The target was a ferredoxin from Verrucomicrobiota: MGLIFGDSNTNINGLNINFMADIANRYPENVTGKFYVDNQCIDCDLCRETAPDNFTRNDDGGYSYVYKQPTTPDEEARCKEAMEGCPVEAIGNNGP

The starting antibody Fv, numbered sequentially along each chain (H: heavy, L: light; target residues unprefixed): VH: EVQLVQSGAEVKKPGESLRISCKGSGYKFTGYAIEWVRQMPGKGLEWMGDIDPEYSETTYSPSFQGHVTISADKSISTAYLQWSSLKASDTAMYYCARRKGRRSLVFEYWGQGTLVTVSS VL: DIVMTQTPLSLPVTPGEPASISCKSSQSLQYPRGSLNGLTWYLQKPGQSPQLLIYWASKRASGVPDRFSGSGSGTDFTLKISRVEAEDVGVYYCQNSLEYPVTFGQGTKLEIK

Structure prediction before any mutation:
């Protein structure tokens, strides 16, 4: 399998395994807050279609990022849906 | 608008060197990899390799590793494909292409092609 | 390397009729999560550069008419043209866009009979 994922060492599996996004590799355009997009993004559009109030595209680099953290329960739910639906696990929720 | 403009057709002899170019415009050049694709006369498409111009990081097809050099000059938004010693079998159309996104292997924009003819 | 196999290699079509092109990959093109597949279709019209038609198996590129549709998953993919027009002539290529090395099918030449 030669999929383009981050090559970082993963945390030990079997202990509260979460999605595999890596906060150290998050794009700089992400606004501060728990949701972010990291450099595994393949520009598939799914997150921007799922949570358009929170995710947008950086046309200079061809990737998605979080431009607004969720401020309502509905936005929170959509961001979680976007994170869980990312085909390359590029969206995390452990941001600062 | 995104454009990739390639250098003009070349007629060369075996053993000669050659560098062809692909100039990108209408987008941030360092944001996207440039792909090189060969099409031999009457044949299909063959991926040769690519370059991420921000870091000068290259990836080559196993079939082309060691046979060509891919490079870029980001100060003039230009990628290059070069041979140190051409062979008759290098006669082909060569395309450059730009990815849809930084990490995607979808080739969204294509140059017009550069015809290279190598004959004695 | 993922081998991409297209059938048919030659496809004569009467204008107004549907056309269907098969692309099979030697390995799954599915991303590890979700249902997205790294399969791309291009059209190369006579004398022109390739142009993007379909990506991620089923998403039409900008400006591509809705008579073009892509489907399939895993190792089996299909490009369909619901009603072939004269401007659709050319060679159609599928491409592994999941992983390096990038590989193409052999091409399917669509022509008006």

All structures and rankings here came from computer prediction, not from experiment.

## Candidate 1

H:Tyr32Leu/H:Lys100Arg ranked better than the starting design and became the baseline. In CDR-H1, leucine exchanged tyrosine's hydrogen bonds to the Asp59 and Gly62 backbone for packing against Gly61. In CDR-H3, arginine kept lysine's salt bridges to Asp43 and Asp45 but lost a hydrogen bond to the Asp43 backbone. Nearby, H:Arg102 gained a backbone hydrogen bond with Gly61 and contact with Tyr63, so a closer fit along this stretch may explain the gain.

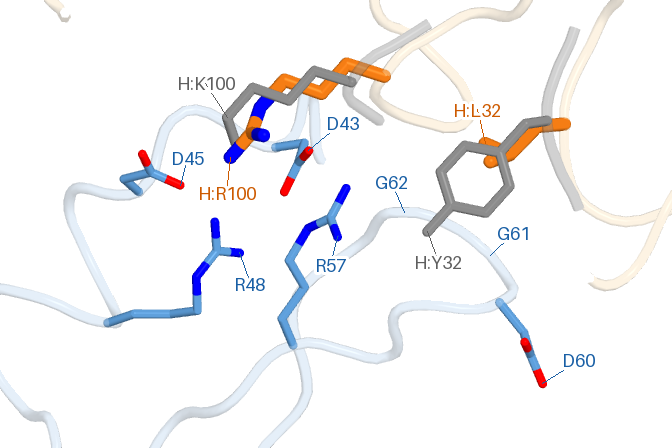
H:Tyr32Leu and H:Lys100Arg near Asp43, Asp45 and Gly61, with old side chains gray, new ones orange and target residues blue. Throughout, dashed lines are the polar contacts of just the one model drawn; the text goes by what most predictions agree on, which may be fewer bonds.

## Candidate 2

H:Leu32Asn/L:Leu36Arg/L:Ser97Tyr ranked worse than the baseline. L:Arg36 reached Glu49 with a salt bridge but gave up leucine's contact with Pro87, while H:Asn32 only grazed Gly61 and L:Tyr97 made no lasting contact. The Fv moved, breaking the H:Arg100 bridge to Asp45 and the H:Arg102 bond with Gly62. These losses apparently outweighed the new charge pair.

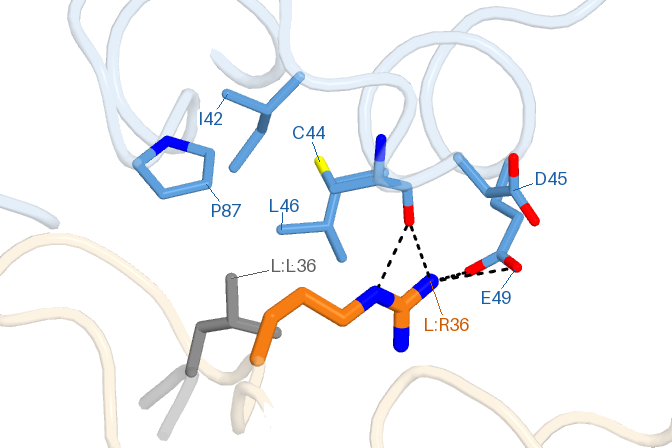
L:Leu36Arg beside Cys44, Leu46, Glu49 and Pro87.

## Candidate 3

H:Ser104Lys/H:Leu105Ile underperformed in silico by a wide margin. The lysine formed a salt bridge with Asp43, and the isoleucine brushed Gly14. Meanwhile H:Arg100 lost its bridge to Asp45, suggesting that another positive charge at Asp43 disturbed the existing pairing.

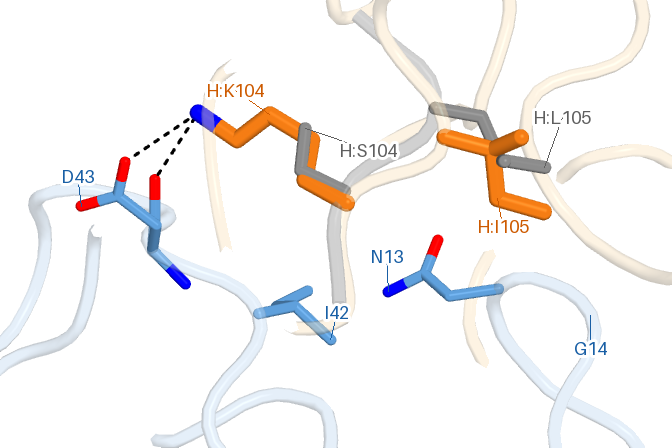
H:Ser104Lys and H:Leu105Ile with Gly14, Ile42 and Asp43.

## Candidate 4

H:Gly101Ala/L:Pro32Leu/L:Tyr55Phe ranked far worse. Alanine pressed against Asp43 and Gly62, which glycine had only skimmed, and in the altered pose its neighbors lost the Asp45 salt bridge and the Gly62 backbone bond. Even a methyl group may have crowded this spot. However, L:Leu32 also lost proline's contact with Phe19, and L:Phe55 lost a faint one with Asp45.

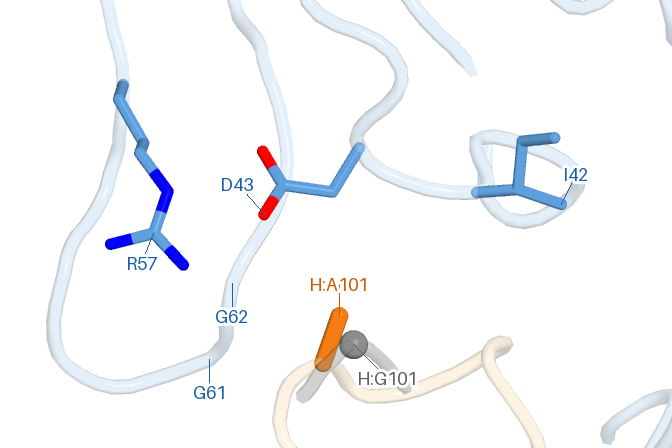
H:Gly101Ala among Asp43, Gly61 and Gly62.

## Candidate 5

L:Gln30Lys/L:Ser35Asp/L:Pro101Leu outperformed the baseline in silico and replaced it. None of these positions held a steady target contact before or after. The Fv settled differently, with H:Arg103 moving from Gln40 to Cys41 and Ile42, and L:Arg33 adding a hydrogen bond to the Met83 backbone. The benefit was presumably indirect, perhaps through the shape of the light-chain loops.

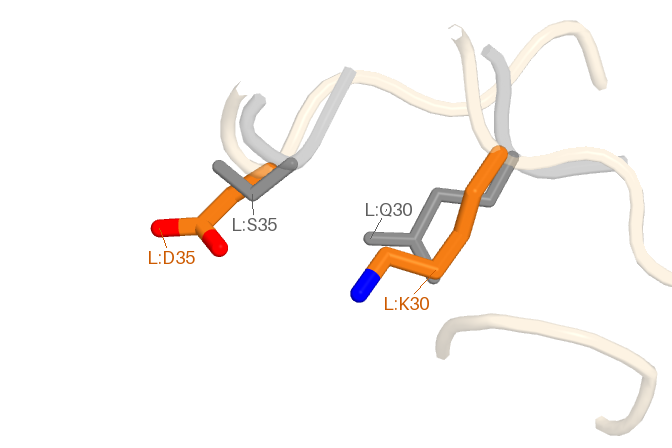
L:Gln30Lys and L:Ser35Asp, with no target residue close enough to be drawn.

## Candidate 6

L:Tyr31Phe/L:Leu98Arg ranked better and was carried forward as the baseline. Phenylalanine stayed against Ile42 and Val88, though no longer against Pro87, and L:Trp56 regained contact with Ile42. L:Arg98 lost leucine's slight contact with Ile4. A ring without a hydroxyl plausibly suited this nonpolar patch, but the two substitutions were not tested separately.

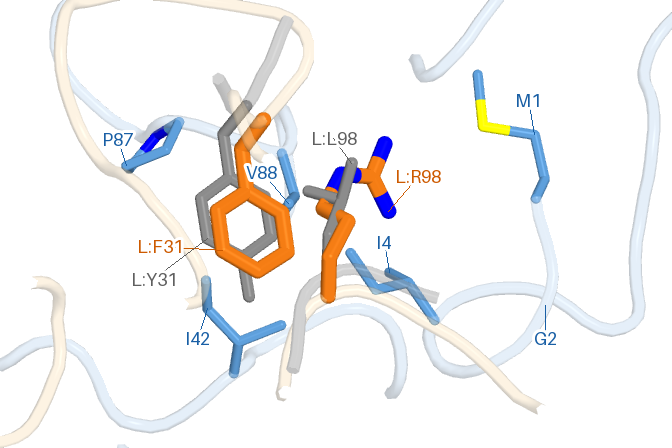
L:Tyr31Phe and L:Leu98Arg with Ile4, Ile42, Pro87 and Val88.

## Candidate 7

With H:Leu32Asn/H:Gly101Ser, the design ranked much worse. Asparagine lost the Gly61 contact, and serine, like alanine earlier, pushed against Asp43 and Gly62. The Fv shifted, H:Arg102 lost its backbone bonds with Gly61 and Gly62, and H:Lys28 left Asp60. This again suggested little room for a side chain at H:101.

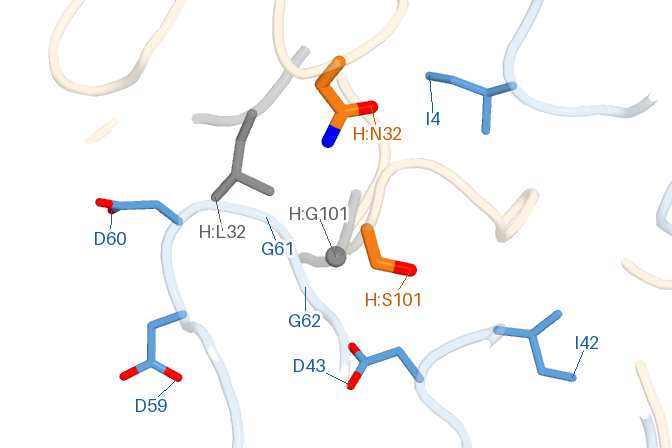
H:Gly101Ser and H:Leu32Asn near Asp43, Gly61 and Gly62.

## Candidate 8

H:Arg102Tyr/L:Glu99Trp underperformed in silico. Tyrosine preserved the backbone bonds with Gly61 and Gly62, which need no particular side chain, but lost arginine's contact with Tyr63. Tryptophan reached Asn13 and the repositioned heavy chain met Leu3, yet these additions evidently did not compensate.

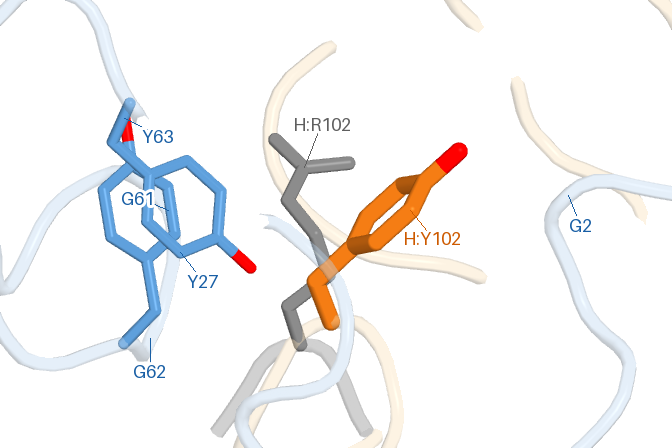
H:Arg102Tyr beside Gly61, Gly62 and Tyr63.

## Candidate 9

L:Arg33Glu/L:Ser97Lys ranked far worse than the baseline. In CDR-L1, L:Arg33 had formed a salt bridge with Glu89 and hydrogen bonds to the backbone of Glu84 and Pro87. Glutamate lost all of these and placed a negative charge beside Glu89. Since L:Lys97 stayed clear of the target, the charge reversal was the likelier cause.

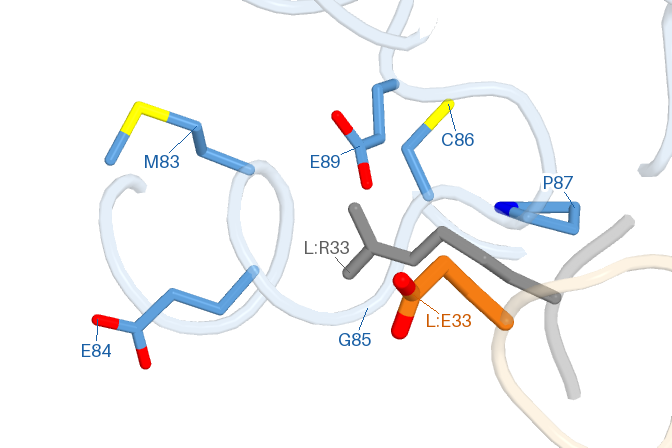
L:Arg33Glu with Glu84, Pro87 and Glu89.

## Candidate 10

H:Ser104Gly/L:Tyr55Leu ranked level with the baseline, which was retained. Glycine brushed Ile42 as serine had, and the framework leucine dropped a marginal contact with Asp45. H:Arg100 gained a hydrogen bond to the Asp43 backbone while H:Leu32 left Gly61. Neither replaced side chain seemed to have contributed much.

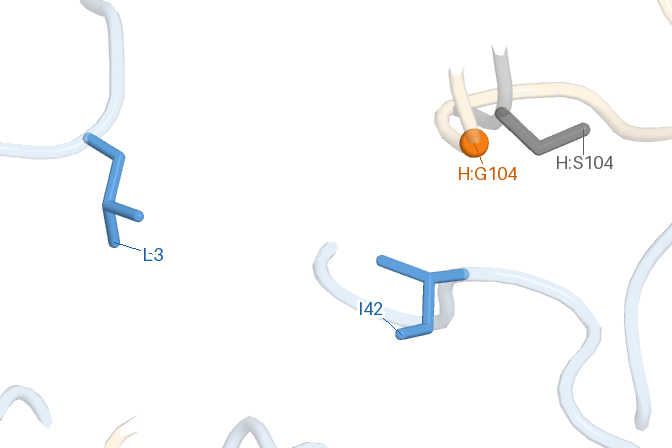
H:Ser104Gly near Leu3 and Ile42.

## Candidate 11

L:Phe31Leu/L:Arg33Pro underperformed heavily in silico. Leucine contacted Ile12 instead of Ile42 and Val88. Proline still touched Pro87 but, having neither a charge nor a backbone NH, kept none of arginine's polar bonds. L:Pro32 also left Phe19, so CDR-L1 lost both polar and nonpolar support.

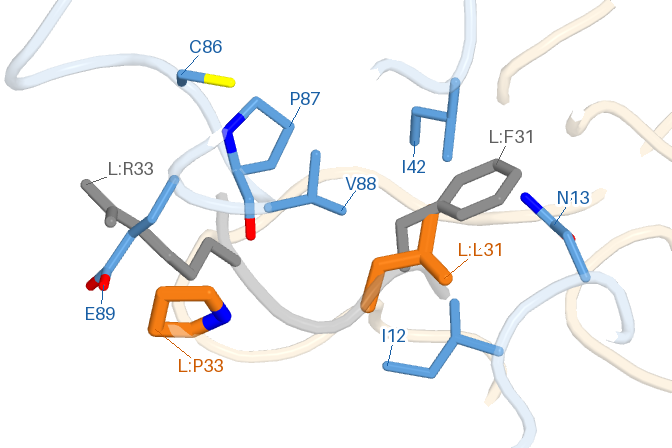
L:Arg33Pro and L:Phe31Leu with Ile12, Ile42, Pro87, Val88 and Glu89.

## Candidate 12

H:Leu105Arg/L:Arg33Ser ranked worse. Serine kept the backbone bond with Pro87 and hydrogen-bonded to Glu89, but lost the salt bridge and the reach to Glu84. H:105 made no steady contact with either side chain. This partial preservation may explain why the setback was smaller than with glutamate or proline.

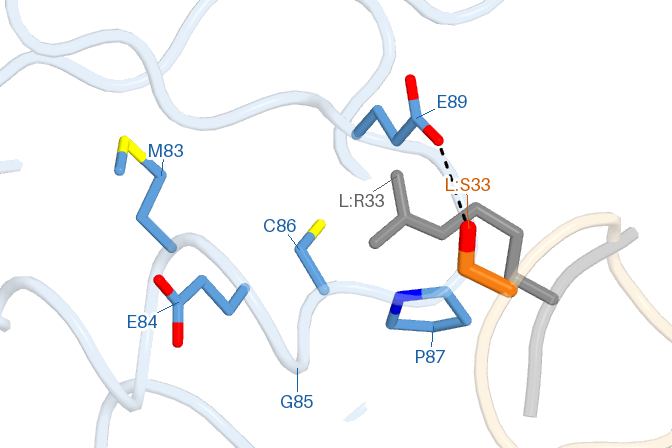
L:Arg33Ser beside Glu84, Pro87 and Glu89.

## Candidate 13

H:Arg103Glu/H:Leu105Phe left the ranking essentially unchanged, and the baseline stood. Glutamate lost arginine's hydrogen bond to the Asn39 backbone and only grazed Ile42, while phenylalanine made no stable contact. L:Pro32 also slipped off Phe19. The contacts did not explain this tolerance, although H:Arg103, unlike L:Arg33, had no salt bridge to lose.

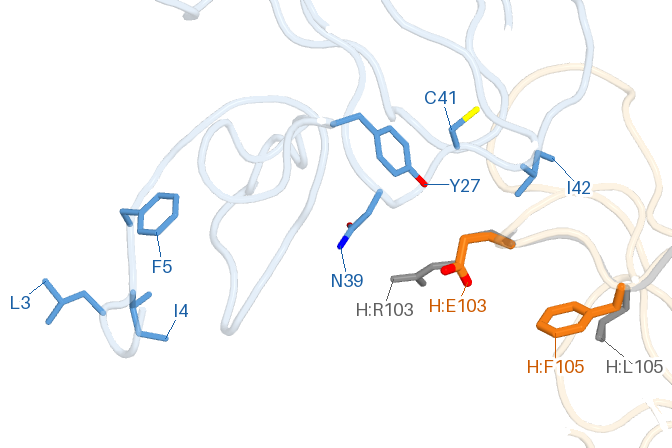
H:Arg103Glu and H:Leu105Phe with Tyr27, Asn39, Cys41 and Ile42.

## Candidate 14

H:Thr59Ser/H:Ser104Gly/L:Tyr55Leu ranked about the same and was not adopted. It repeated candidate 10 with an added CDR-H2 substitution, at a position where neither threonine nor serine engaged the target. The pose moved and H:Arg100 again bonded to the Asp43 backbone, without evident benefit.

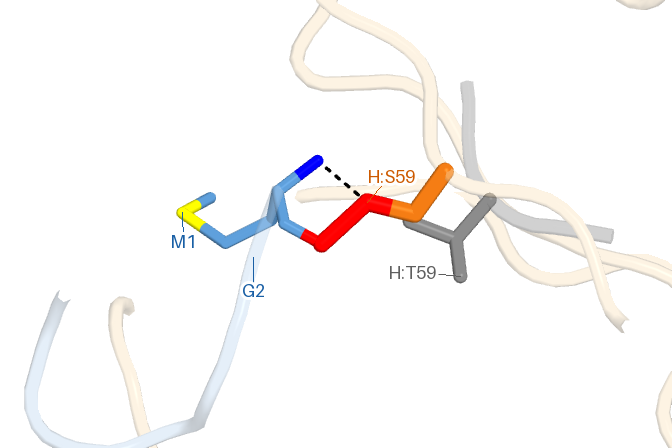
H:Thr59Ser near Met1 and Gly2.

## Candidate 15

H:Arg102Lys/L:Pro32Ala/L:Leu36Ile underperformed the baseline in silico. Lysine kept the charge and backbone bonds at H:102 but lost Tyr63, hinting that arginine's shape mattered beyond its charge. L:Ala32 exchanged the Phe19 contact for a backbone bond with Pro87, and L:Ile36 moved from Cys44 to Leu46. Any of these changes could have contributed.

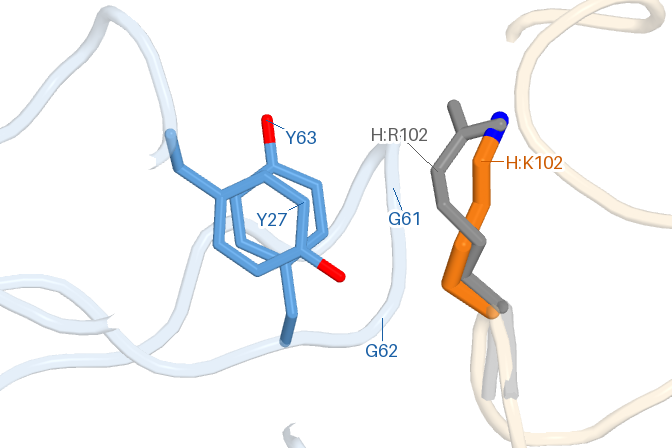
H:Arg102Lys beside Gly61, Gly62 and Tyr63.

## Candidate 16

H:Gly31Glu/L:Pro32Leu ranked far worse. Glutamate lay against Asp60, an unpromising partner for another acid, and H:Leu32 lost Gly61 as the Fv shifted. L:Leu32 left Phe19 for Glu89 and a backbone bond with Pro87. Removing proline's constraint may have reshaped CDR-L1.

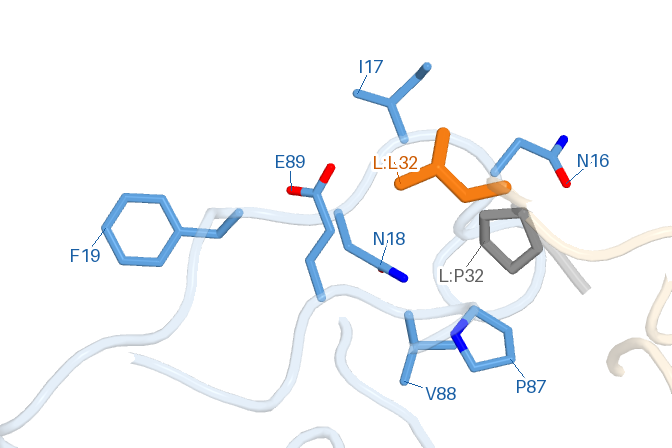
L:Pro32Leu with Phe19, Pro87 and Glu89.

## Candidate 17

H:Arg102Asn/L:Pro32Val also ranked worse. Asparagine, like tyrosine and lysine, retained the backbone bonds but not the Tyr63 contact. Valine traded Phe19 for Asn18 and a backbone bond with Pro87. The pattern favored both original residues, although neither had been replaced alone.

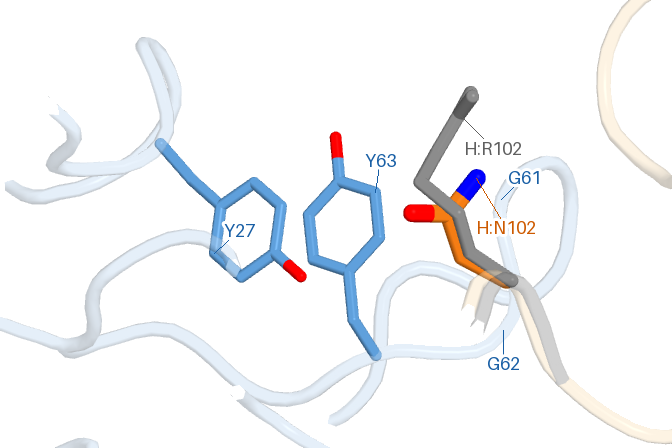
H:Arg102Asn near Gly61, Gly62 and Tyr63.

## Candidate 18

H:Leu32Tyr/L:Glu99Gln underperformed in silico. The restored tyrosine again hydrogen-bonded to the Asp59 and Gly62 backbone, the pose shifted, and L:99 remained out of contact. The contacts offered no clear reason for the decline, but the result agreed with candidate 1 in favoring leucine despite its lack of side-chain hydrogen bonds.

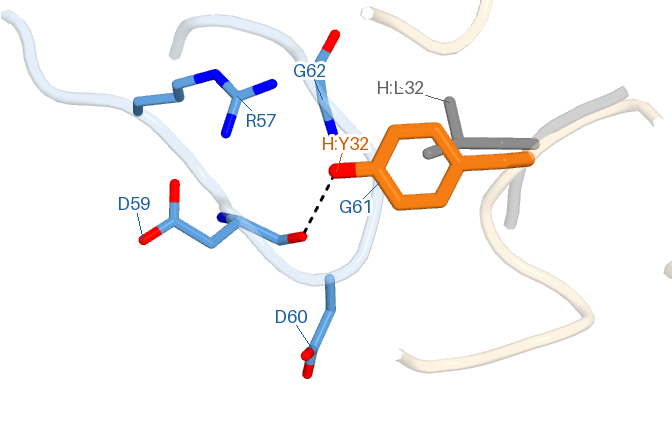
H:Leu32Tyr with Asp59, Gly61 and Gly62.

## What the predictions favored

Candidate 6 was the best design, ranking far better than the start with a confidently predicted interface. It carried H:Tyr32Leu/H:Lys100Arg/L:Gln30Lys/L:Tyr31Phe/L:Ser35Asp/L:Leu98Arg/L:Pro101Leu.

Its sequence was: VH: EVQLVQSGAEVKKPGESLRISCKGSGYKFTGLAIEWVRQMPGKGLEWMGDIDPEYSETTYSPSFQGHVTISADKSISTAYLQWSSLKASDTAMYYCARRRGRRSLVFEYWGQGTLVTVSS VL: DIVMTQTPLSLPVTPGEPASISCKSSQSLKFPRGDLNGLTWYLQKPGQSPQLLIYWASKRASGVPDRFSGSGSGTDFTLKISRVEAEDVGVYYCQNSREYLVTFGQGTKLEIK

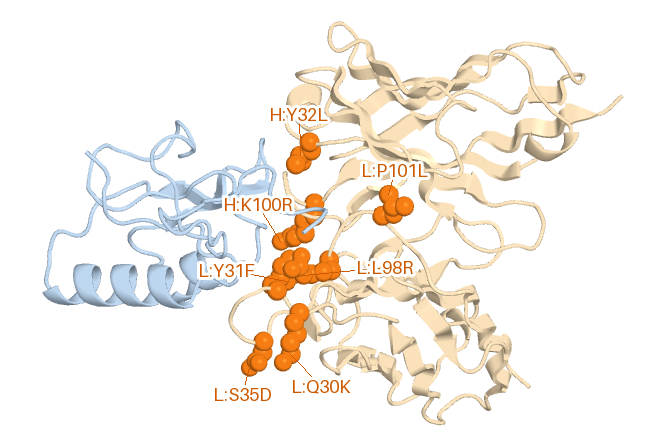
The final complex, with the target pale blue, the binder pale orange and side chains differing from the start as orange spheres.

The predictions favored positive side chains at specific acidic sites: L:Arg33 at Glu89, H:Arg100 at Asp43, and the unvaried L:Lys59 at Asp45 and Glu49. Between these sites they favored nonpolar packing, with L:Phe31, L:Leu36 and L:Trp56 covering Ile42, Cys44, Pro87 and Val88, and proline retained at L:32. Along Gly61 to Tyr63, they favored leucine at H:32, glycine at H:101 and arginine at H:102, which combined backbone pairing with side-chain packing. H:103 and L:55 tolerated the replacements in the level-ranked candidates.

Because substitutions always came in groups, these preferences remained inferences. The changes to avoid appeared to be a side chain at H:101, an acid facing Glu89 or Asp60, loss of arginine at L:33 or H:102, and new salt bridges that came at the expense of established contacts.